Researcher: A lysine on one of the target's helices offers the nanobody both a positive charge and a long hydrocarbon stem. The target is a GIY-YIG domain-containing protein from Flavobacteriaceae.

Its sequence is: MNYYCYILSNKNRTLLYVGSTRDLEKRIKVHKSGNGANFTRKYNVFELIYFETFEDNKMARKRESQLKNWHKEWKWNLVKKSNPDLKILEI

The starting nanobody is: EVQLVESGGGLVQPGGSLTLSCAASGFTVSDADMAWYRQAPGKKRELVAYIFPSGGKRYMKSVKGRFTISRDNAKNSVYLQMNSLRAEDTAVYYCAAFITWSARYYWGQGTLVTVSS

Backbone model:
């Protein structure tokens, strides 16, 4: 079973939201519908620009907690290594 | 000096399996983003599988469930286990590393995988 740690951004690429989930496609739809998180709804942070897949939910949640504690600039650098054009990723 | 040396390519029938290996020197694989790319004749190079320092992974859609990227830190090596191979998987496969202190990608020489009946 796959578990995900992911990062969403707004269209202007000025904001980041870190999360984890068992079903990335469904979770993004929940964010887009306004039923995900207050932050993502308030600032329209809906575009998937980064994810990591794990076989263990504990590892995915540990990664989420780690990334939430990172400096914003470090998160941007992480994303840009694998996704330099900051494109919307497909699952 | 950074080096990536691929091995394990060859000729295999559809439905078969191969394991590609990438021996790294000049850096520690667990500190780098490691990836496998492939390039078929007349096509642009495409990402196949990615393993992050965290141990997290990412796969292209067409290989999910068939290919597995893994890392052996003791041997400073990265592997691509390829199962249920198809003709469309025929390509030169490249090991790649993004090393933070140099801020650039490094590439191996490639290993040819041919899937043909």
């Amino acid at each position: 079973m796959n578990y995900y740690c992911y990062i969403l951004s707004n269209k202007n690429r000025t904001l980041l939201y870190v999360g984890s989930t068992r079903d990335l496609e469904k979770r993004i739809k929940v964010h887009k519908s306004g039923n995900g998180a207050n932050f993502t709804r308030k600032y329209n942070v809906f575009e998937l620009i980064y994810f990591e897949t794990f076989e263990d939910n504990k590892m995915a949640r540990k990664r989420e907690s780690q990334l939430k504690n990172w400096h914003k600039e470090w998160k941007w650098n992480l994303v840009k290594k694998s996704n330099p054009d900051l494109k919307i990723l497909e699952i | 000096e950074v080096q990536l040396v691929e091995s394990g390519g060859g000729l295999v029938q559809p439905g078969g399996s191969l394991t590609l290996s990438c021996a790294a020197s000049g850096f520690t694989v667990s500190d780098a983003d490691m990836a496998w790319y492939r390039q078929a004749p007349g096509k642009k190079r495409e990402l196949v599988a990615y393993i992050f320092p965290s141990g997290g992974k990412r796969y292209m859609k067409s290989v999910k469930g068939r290919f597995t990227i893994s890392r052996d830190n003791a041997k400073n090596s990265v592997y691509l286990q390829m199962n249920s191979l198809r003709a469309e998987d025929t390509a030169v496969y490249y090991c790649a590393a993004f090393i933070t202190w140099s801020a650039r990608y490094y590439w191996g020489q490639g290993t040819l995988v041919t899937v043909s009946s």

How do they meet?

Modeller: All structures and binding outcomes here are computed, not measured. That lysine, target Lys81, forms a salt bridge with binder Asp33, rests against binder Phe98 and hydrogen-bonds through its backbone to binder Tyr105. The binder's CDR2 loop lies along the target strand running from Tyr50 to Phe54, and also reaches target Arg63 and Ser82. Each design is made from the running best, and its mutations are kept only if it ranks higher.

Researcher: With Asp31 to Ser, Lys57 to Leu and Phe98 to Trp, does the nanobody bind more tightly than the start?

Modeller: Yes, more tightly in the prediction, and it becomes the running best. Binder position 31 has no stable contact either way. Leu57 keeps the backbone hydrogen bonds to target Thr53, and Trp98 takes over against target Lys81. The broader ring may cover the lysine better, but no single mutation can be credited.

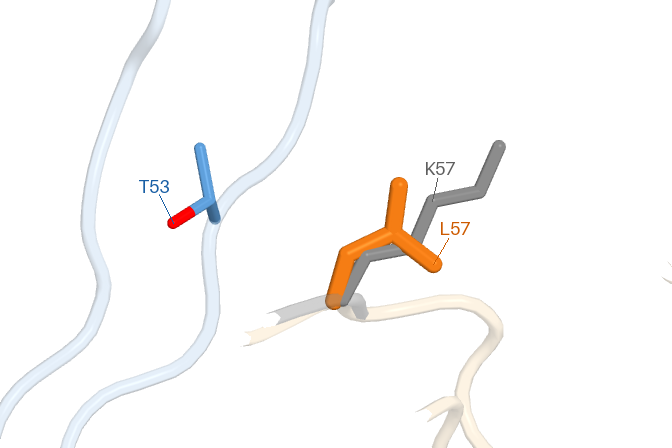
Lys57 to Leu beside target Thr53, with the old side chain gray, the new one orange and the target blue. These views use one predicted model apiece and draw its polar contacts as dashes; the text goes by what most predictions agree on, which may be fewer bonds.

Researcher: Would Phe52 to Leu be expected to raise or lower binding relative to the running best?

Modeller: Lower it, most likely, and by a lot. Binder Phe52 nestles against target Tyr50, Glu52 and Ser82, while the leucine variant cannot be placed reliably. A smaller, branched side chain probably cannot span strand and helix as the flat ring does.

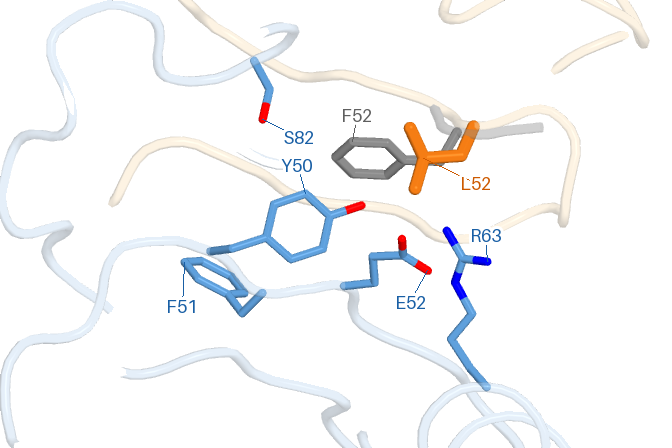
Phe52 to Leu, overlaid on the earlier pose, with target Tyr50, Glu52 and Ser82.

Researcher: What's the effect of Ser54 to Tyr, Gly56 to Phe and Arg58 to Tyr?

Modeller: Negative, and strongly so as modelled. Binder Ser54 normally hydrogen-bonds to target Glu52, Gly56 skims the strand, and Arg58 bonds to target Ser82 and the Phe51 backbone. With the three rings, no convincing complex emerges, perhaps through both crowding and lost hydrogen bonds.

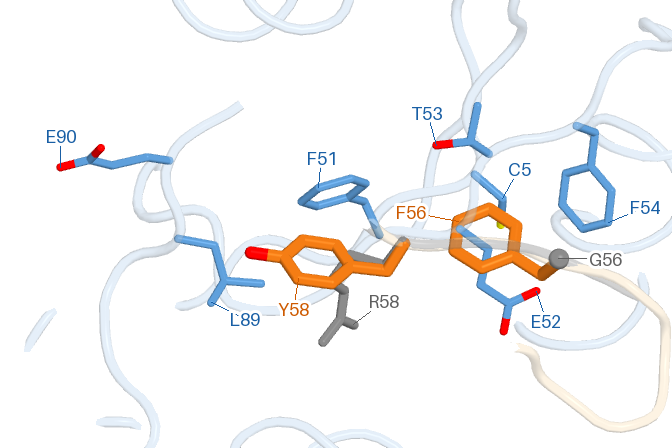
Arg58 to Tyr and Gly56 to Phe, overlaid on the earlier pose, along target Phe51 through Phe54.

Researcher: Does the design with Tyr50 to Trp, Gly56 to Glu and Tyr105 to Leu bind more tightly?

Modeller: No, it is predicted to bind far less tightly. In the running best, binder Tyr50 leans on target Ser82 and binder Tyr105 holds target Lys81, but this variant has no dependable placement. Leucine lacks tyrosine's hydroxyl, and Glu56 would bring negative charge near target Glu52. Either could contribute, as could the bulkier Trp50.

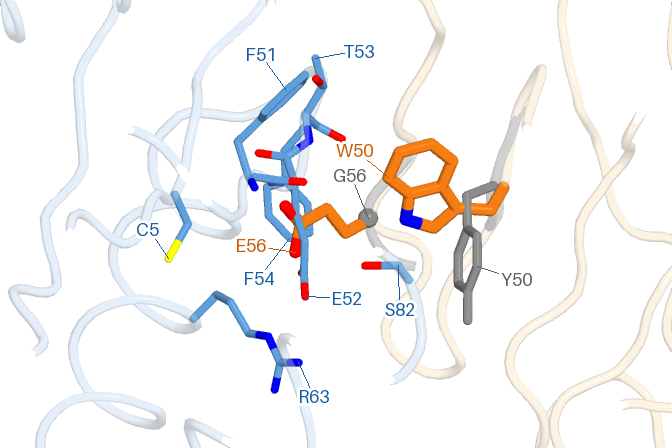
Tyr50 to Trp and Gly56 to Glu, overlaid on the earlier pose, near target Glu52, Thr53 and Ser82.

Researcher: Would Trp101 to Arg raise or lower predicted binding?

Modeller: Raise it, most likely, so Arg101 is carried forward. Neither side chain at this CDR3 position makes a lasting contact with the target, so the contacts do not explain the gain.

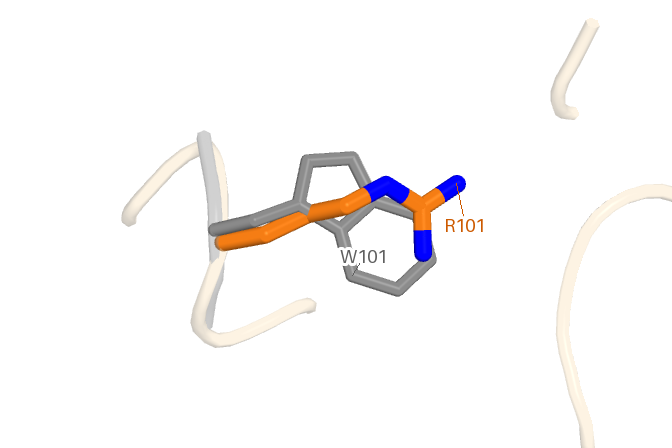
Trp101 to Arg, with no target residue close enough to draw.

Researcher: What does Phe52 to Tyr do to binding?

Modeller: Negative, with a large computed drop. The ring still lies against target Tyr50 and Glu52 and gains a hydrogen bond to Ser82, but binder Arg58 loses its bond to the target Phe51 backbone. Accommodating the hydroxyl may shift the loop, costing more than the new bond returns.

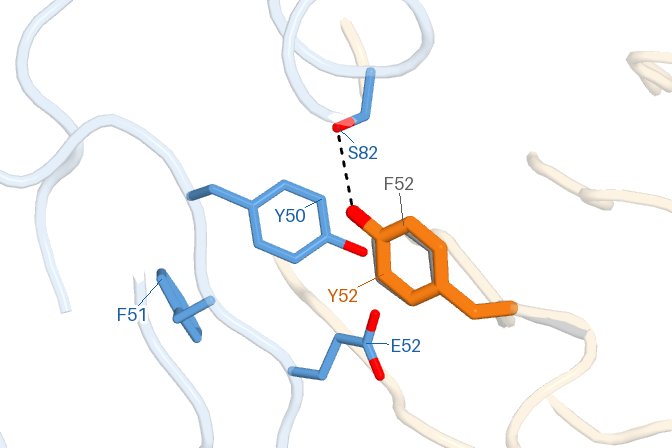
Phe52 to Tyr among target Tyr50, Phe51, Glu52 and Ser82.

Researcher: Does Phe52 to Tyr combined with Trp98 to Tyr and Arg101 to Ser bind more tightly than the running best?

Modeller: No, much less tightly, by prediction. Binder Tyr98 stays against target Lys81, and Ser101 has no stable partner. Binder Tyr52 again bonds to target Ser82 while Arg58 loses its bond to target Phe51, which suggests the same problem.

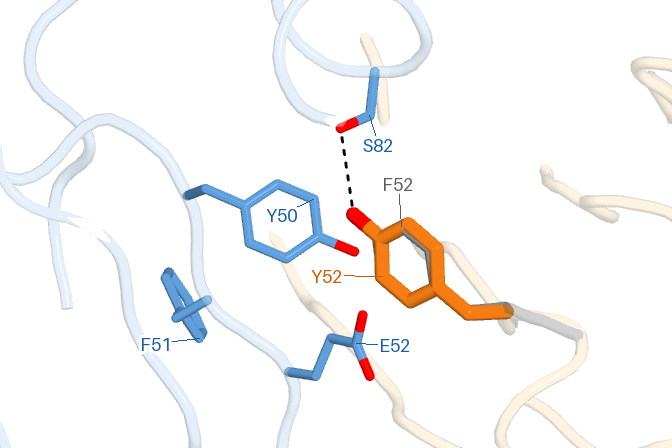
Phe52 to Tyr in the combined design, with target Tyr50, Phe51, Glu52 and Ser82.

Researcher: Should we expect Ser54 to His to raise or lower binding?

Modeller: Expect it to lower binding sharply. Binder Ser54 hydrogen-bonds to target Glu52 while tucked against Arg63, and with histidine the binding arrangement becomes uncertain. The ring is plausibly too large for that spot.

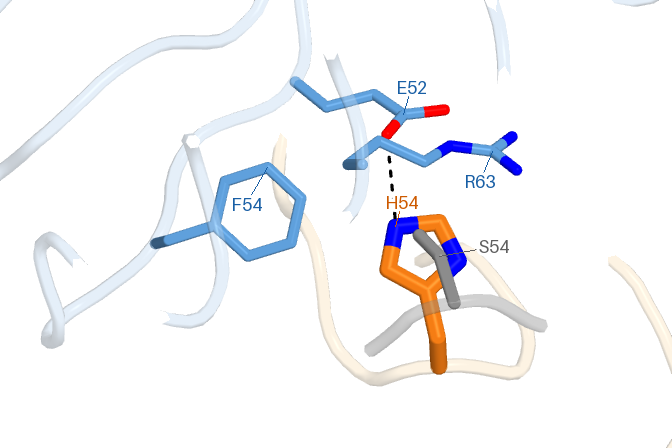
Ser54 to His beside target Glu52, Phe54 and Arg63.

Researcher: What's the effect of Tyr50 to Ser, Gly55 to Ser and Leu57 to Val?

Modeller: Heavily negative in the prediction, with no trustworthy complex. Serine removes the binder ring that meets target Ser82, position 55 gains a side chain near the strand, and valine branches beside the backbone that pairs with target Thr53. Their effects cannot be separated.

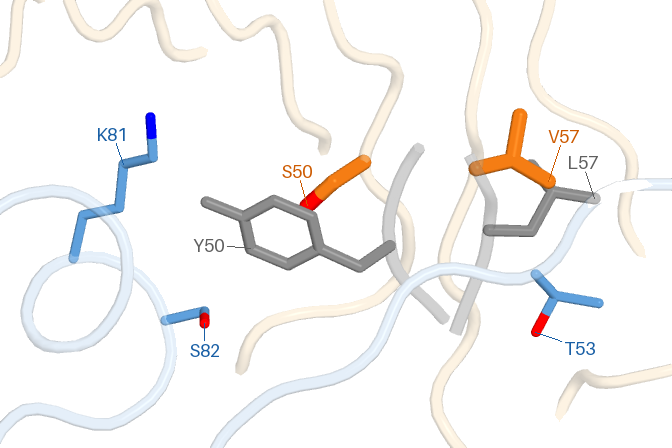
Leu57 to Val and Tyr50 to Ser, with target Thr53, Lys81 and Ser82.

Researcher: Does the Ser54 to Lys variant bind more tightly?

Modeller: No, far less tightly as modelled, and it finds no clear position. Lysine could in principle pair with target Glu52, but the serine it replaces also touches target Arg63. A long, positive side chain probably meets both crowding and repulsion there.

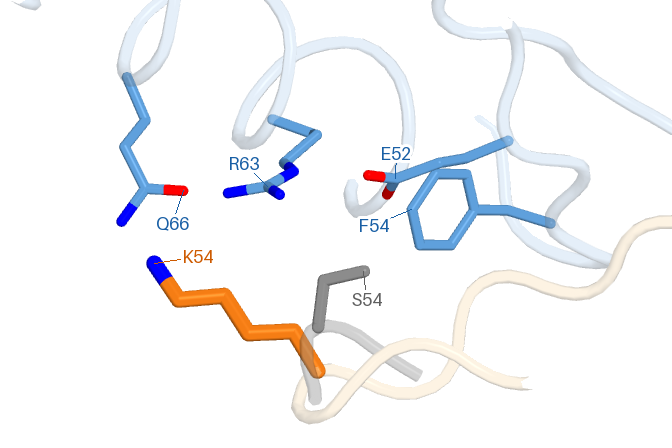
Ser54 to Lys, overlaid on the earlier pose, with target Glu52, Phe54, Arg63 and Gln66.

Researcher: Would Gly55 to Asp be expected to raise or lower binding?

Modeller: Lower it substantially, most likely. The glycine grazes target Thr53 and Phe54, and aspartate adds only a brush with Met59. Those contacts explain little. The loop may need glycine's backbone freedom, or the charge may lack a partner.

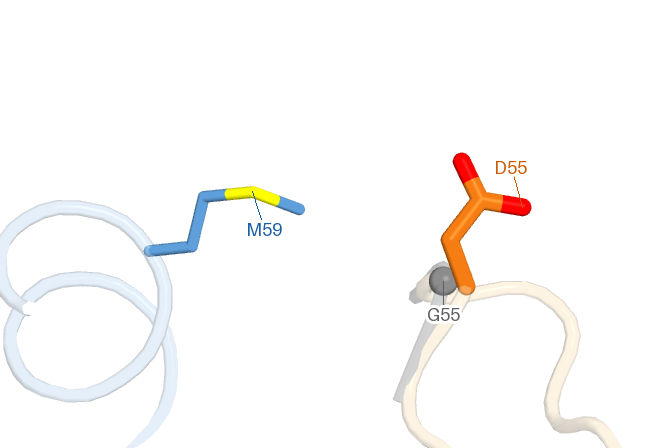
Gly55 to Asp near target Met59.

Researcher: And the effect of Trp98 to Tyr?

Modeller: Neutral, as predicted, so Trp98 stays. Either ring rests on target Lys81, although with tyrosine, binder Tyr105 no longer lies against that lysine. Both aromatic faces seem to suit its hydrocarbon stem.

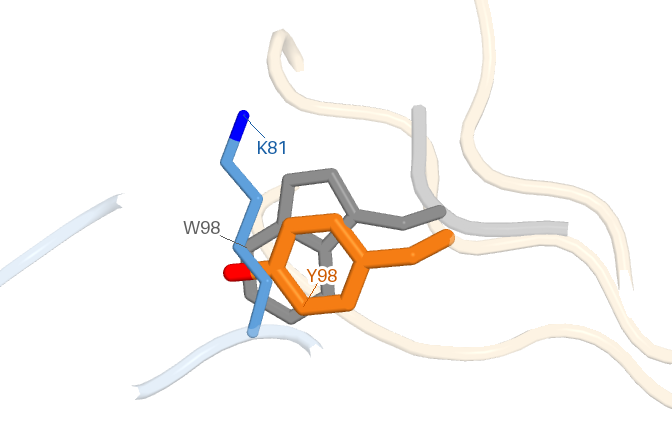
Trp98 to Tyr beside target Lys81.

Researcher: Do Tyr50 to Leu, Leu57 to Tyr and Trp98 to His make binding tighter?

Modeller: No, predicted binding is much weaker. Binder Tyr57 keeps the backbone pairing, bonds to target Asn2 and lies across Thr53, Phe54 and Glu55, while His98 still meets target Lys81. But binder Leu50 only grazes target Ser82, binder Phe52 and Arg58 let go of that serine, and Tyr105 loses its bond to target Lys81. Gains along the strand apparently cannot offset a looser hold on the helix.

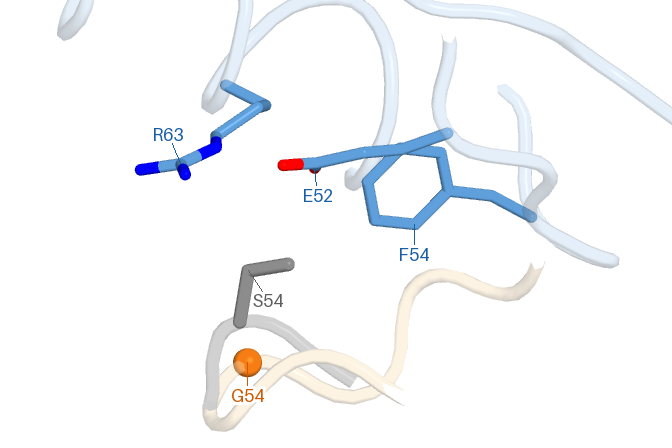
Ser54 to Gly beside target Glu52, Phe54 and Arg63.

Researcher: That design follows one with Ser54 to Gly alone. Which way does that mutation move binding?

Modeller: It lowers predicted binding greatly, leaving no reliable placement. Glycine cannot crowd its neighbours, but it gives up the hydroxyl that bonds to target Glu52 and the side chain beside Arg63. Small size alone seems insufficient, and neither design replaces the running best.

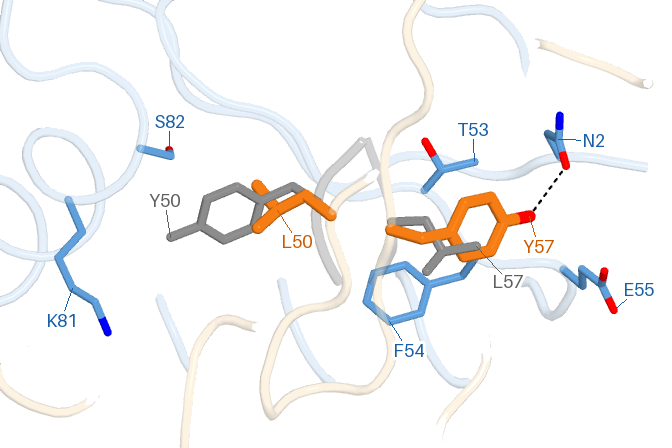
Leu57 to Tyr and Tyr50 to Leu, with target Asn2, Thr53, Phe54, Glu55, Lys81 and Ser82.

Researcher: What's the effect of Asp33 to Tyr, Gly56 to Ser and Arg58 to Asp?

Modeller: Very negative in the prediction, and the complex is unresolved. Losing binder Asp33 removes the salt bridge to target Lys81. Asp58 is probably too short to reproduce arginine's contacts with target Phe51, Ser82 and Leu89, and Ser56 adds bulk by the strand. Any of these could matter.

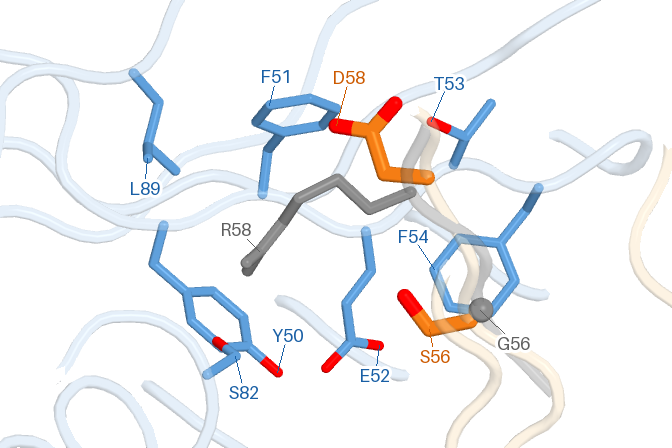
Arg58 to Asp and Gly56 to Ser, overlaid on the earlier pose, with target Phe51, Thr53, Ser82 and Leu89.

Researcher: Does the Tyr59 to Phe variant bind more tightly?

Modeller: No, it is expected to bind less tightly. Without the hydroxyl, a faint contact with target Phe51 disappears, and binder Tyr105 stops resting on target Lys81. That second loss also accompanies the neutral Trp98 to Tyr, so the contacts give only a partial explanation.

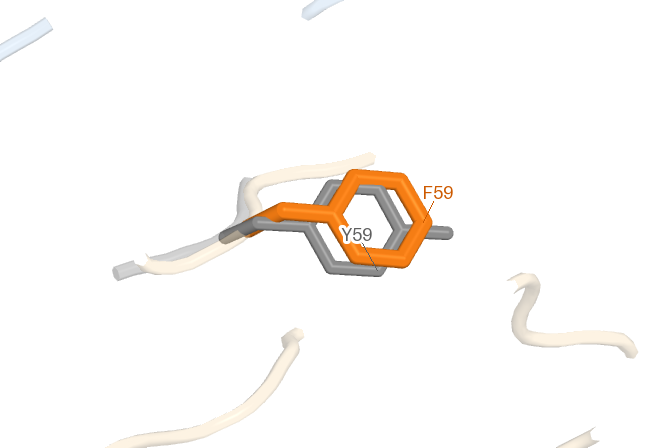
Tyr59 to Phe, with no target residue near enough to show.

Researcher: Would Phe52 to Tyr, Arg101 to Ser and Ala103 to Glu raise or lower predicted binding?

Modeller: Lower it, most likely by a wide margin. Binder positions 101 and 103 have no stable contacts before or after. Tyr52 bonds to target Ser82, and binder Arg58 trades its bond to the target Phe51 backbone for one to the Ser82 backbone. Every Tyr52 design loses that Phe51 bond, suggesting that it matters.

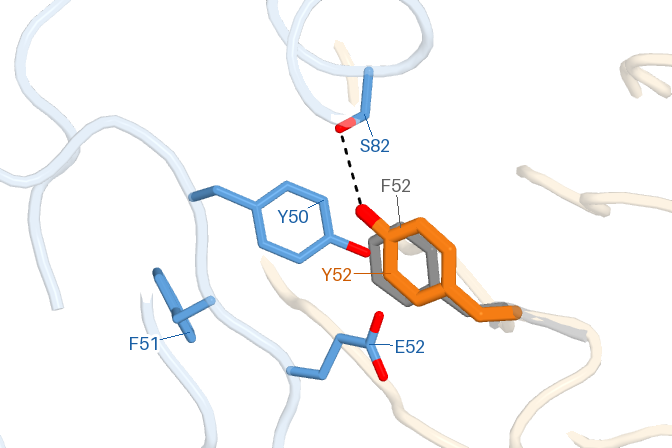
Phe52 to Tyr in this design, beside target Tyr50, Phe51, Glu52 and Ser82.

Researcher: What's the effect of Pro53 to Leu?

Modeller: Positive, as computed, and Leu53 joins the running best. Neither residue steadily touches the target. Removing proline's constraint might help binder Phe52 and Ser54 settle, but the contacts do not show a cause.

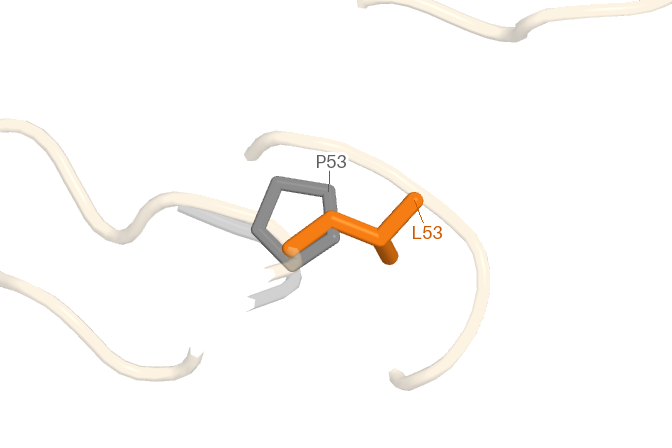
Pro53 to Leu, with no target residue within drawing range.

Researcher: Does the design with Ser54 to Asn, Arg58 to Lys and Tyr105 to Thr bind more tightly?

Modeller: No, far less tightly in the prediction, with no credible bound arrangement. Asparagine may fit poorly by target Glu52, lysine lacks the forked head with which arginine can link target Phe51 and Ser82, and threonine probably falls short of target Lys81. Keeping polarity or charge appears insufficient.

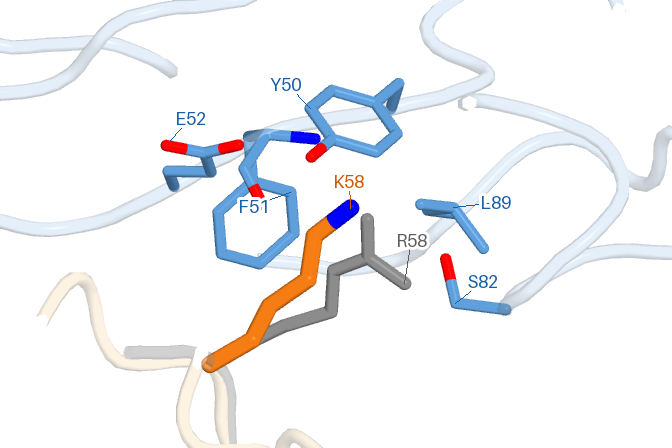
Arg58 to Lys, overlaid on the earlier pose, with target Phe51, Ser82 and Leu89.

Researcher: Which design ranks best overall?

Modeller: The one carrying Asp31 to Ser, Pro53 to Leu, Lys57 to Leu, Phe98 to Trp and Trp101 to Arg. It is predicted to bind far better than the start, with a confidently modelled interface.

Its sequence is: EVQLVESGGGLVQPGGSLTLSCAASGFTVSSADMAWYRQAPGKKRELVAYIFLSGGLRYMKSVKGRFTISRDNAKNSVYLQMNSLRAEDTAVYYCAAWITRSARYYWGQGTLVTVSS

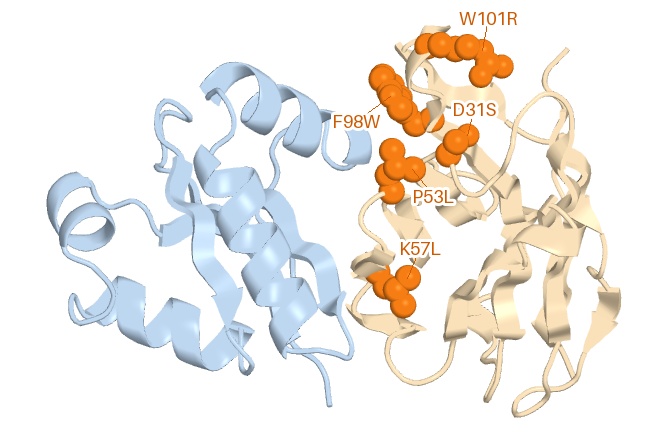
The final complex, with the target pale blue, the binder pale orange and side chains that differ from the start as orange spheres.

Researcher: What does this target want from a binder?

Modeller: Along the target strand, the predictions favor a ring without a hydroxyl at binder position 52, a small hydrogen-bonding serine at 54, backbone pairing at 57 and arginine at 58. At the helix, they favor binder Tyr50 against target Ser82, with binder Asp33, Tyr105 and either Trp or Tyr at 98 around target Lys81. Support for positions 33, 50, 58 and 105 comes only from contacts and combined mutations. In the final framework, binder Lys61 also meets target Glu90 and Ile91, and binder Lys64 bonds to target Tyr4.

The predictions disfavor replacing binder Phe52 or Ser54, removing the Tyr59 hydroxyl, or adding a side chain at Gly55 and possibly Gly56. They favor preserving this close fit and varying its surroundings, since the gains traceable to single mutations, Leu53 and Arg101, come from residues with no lasting target contact.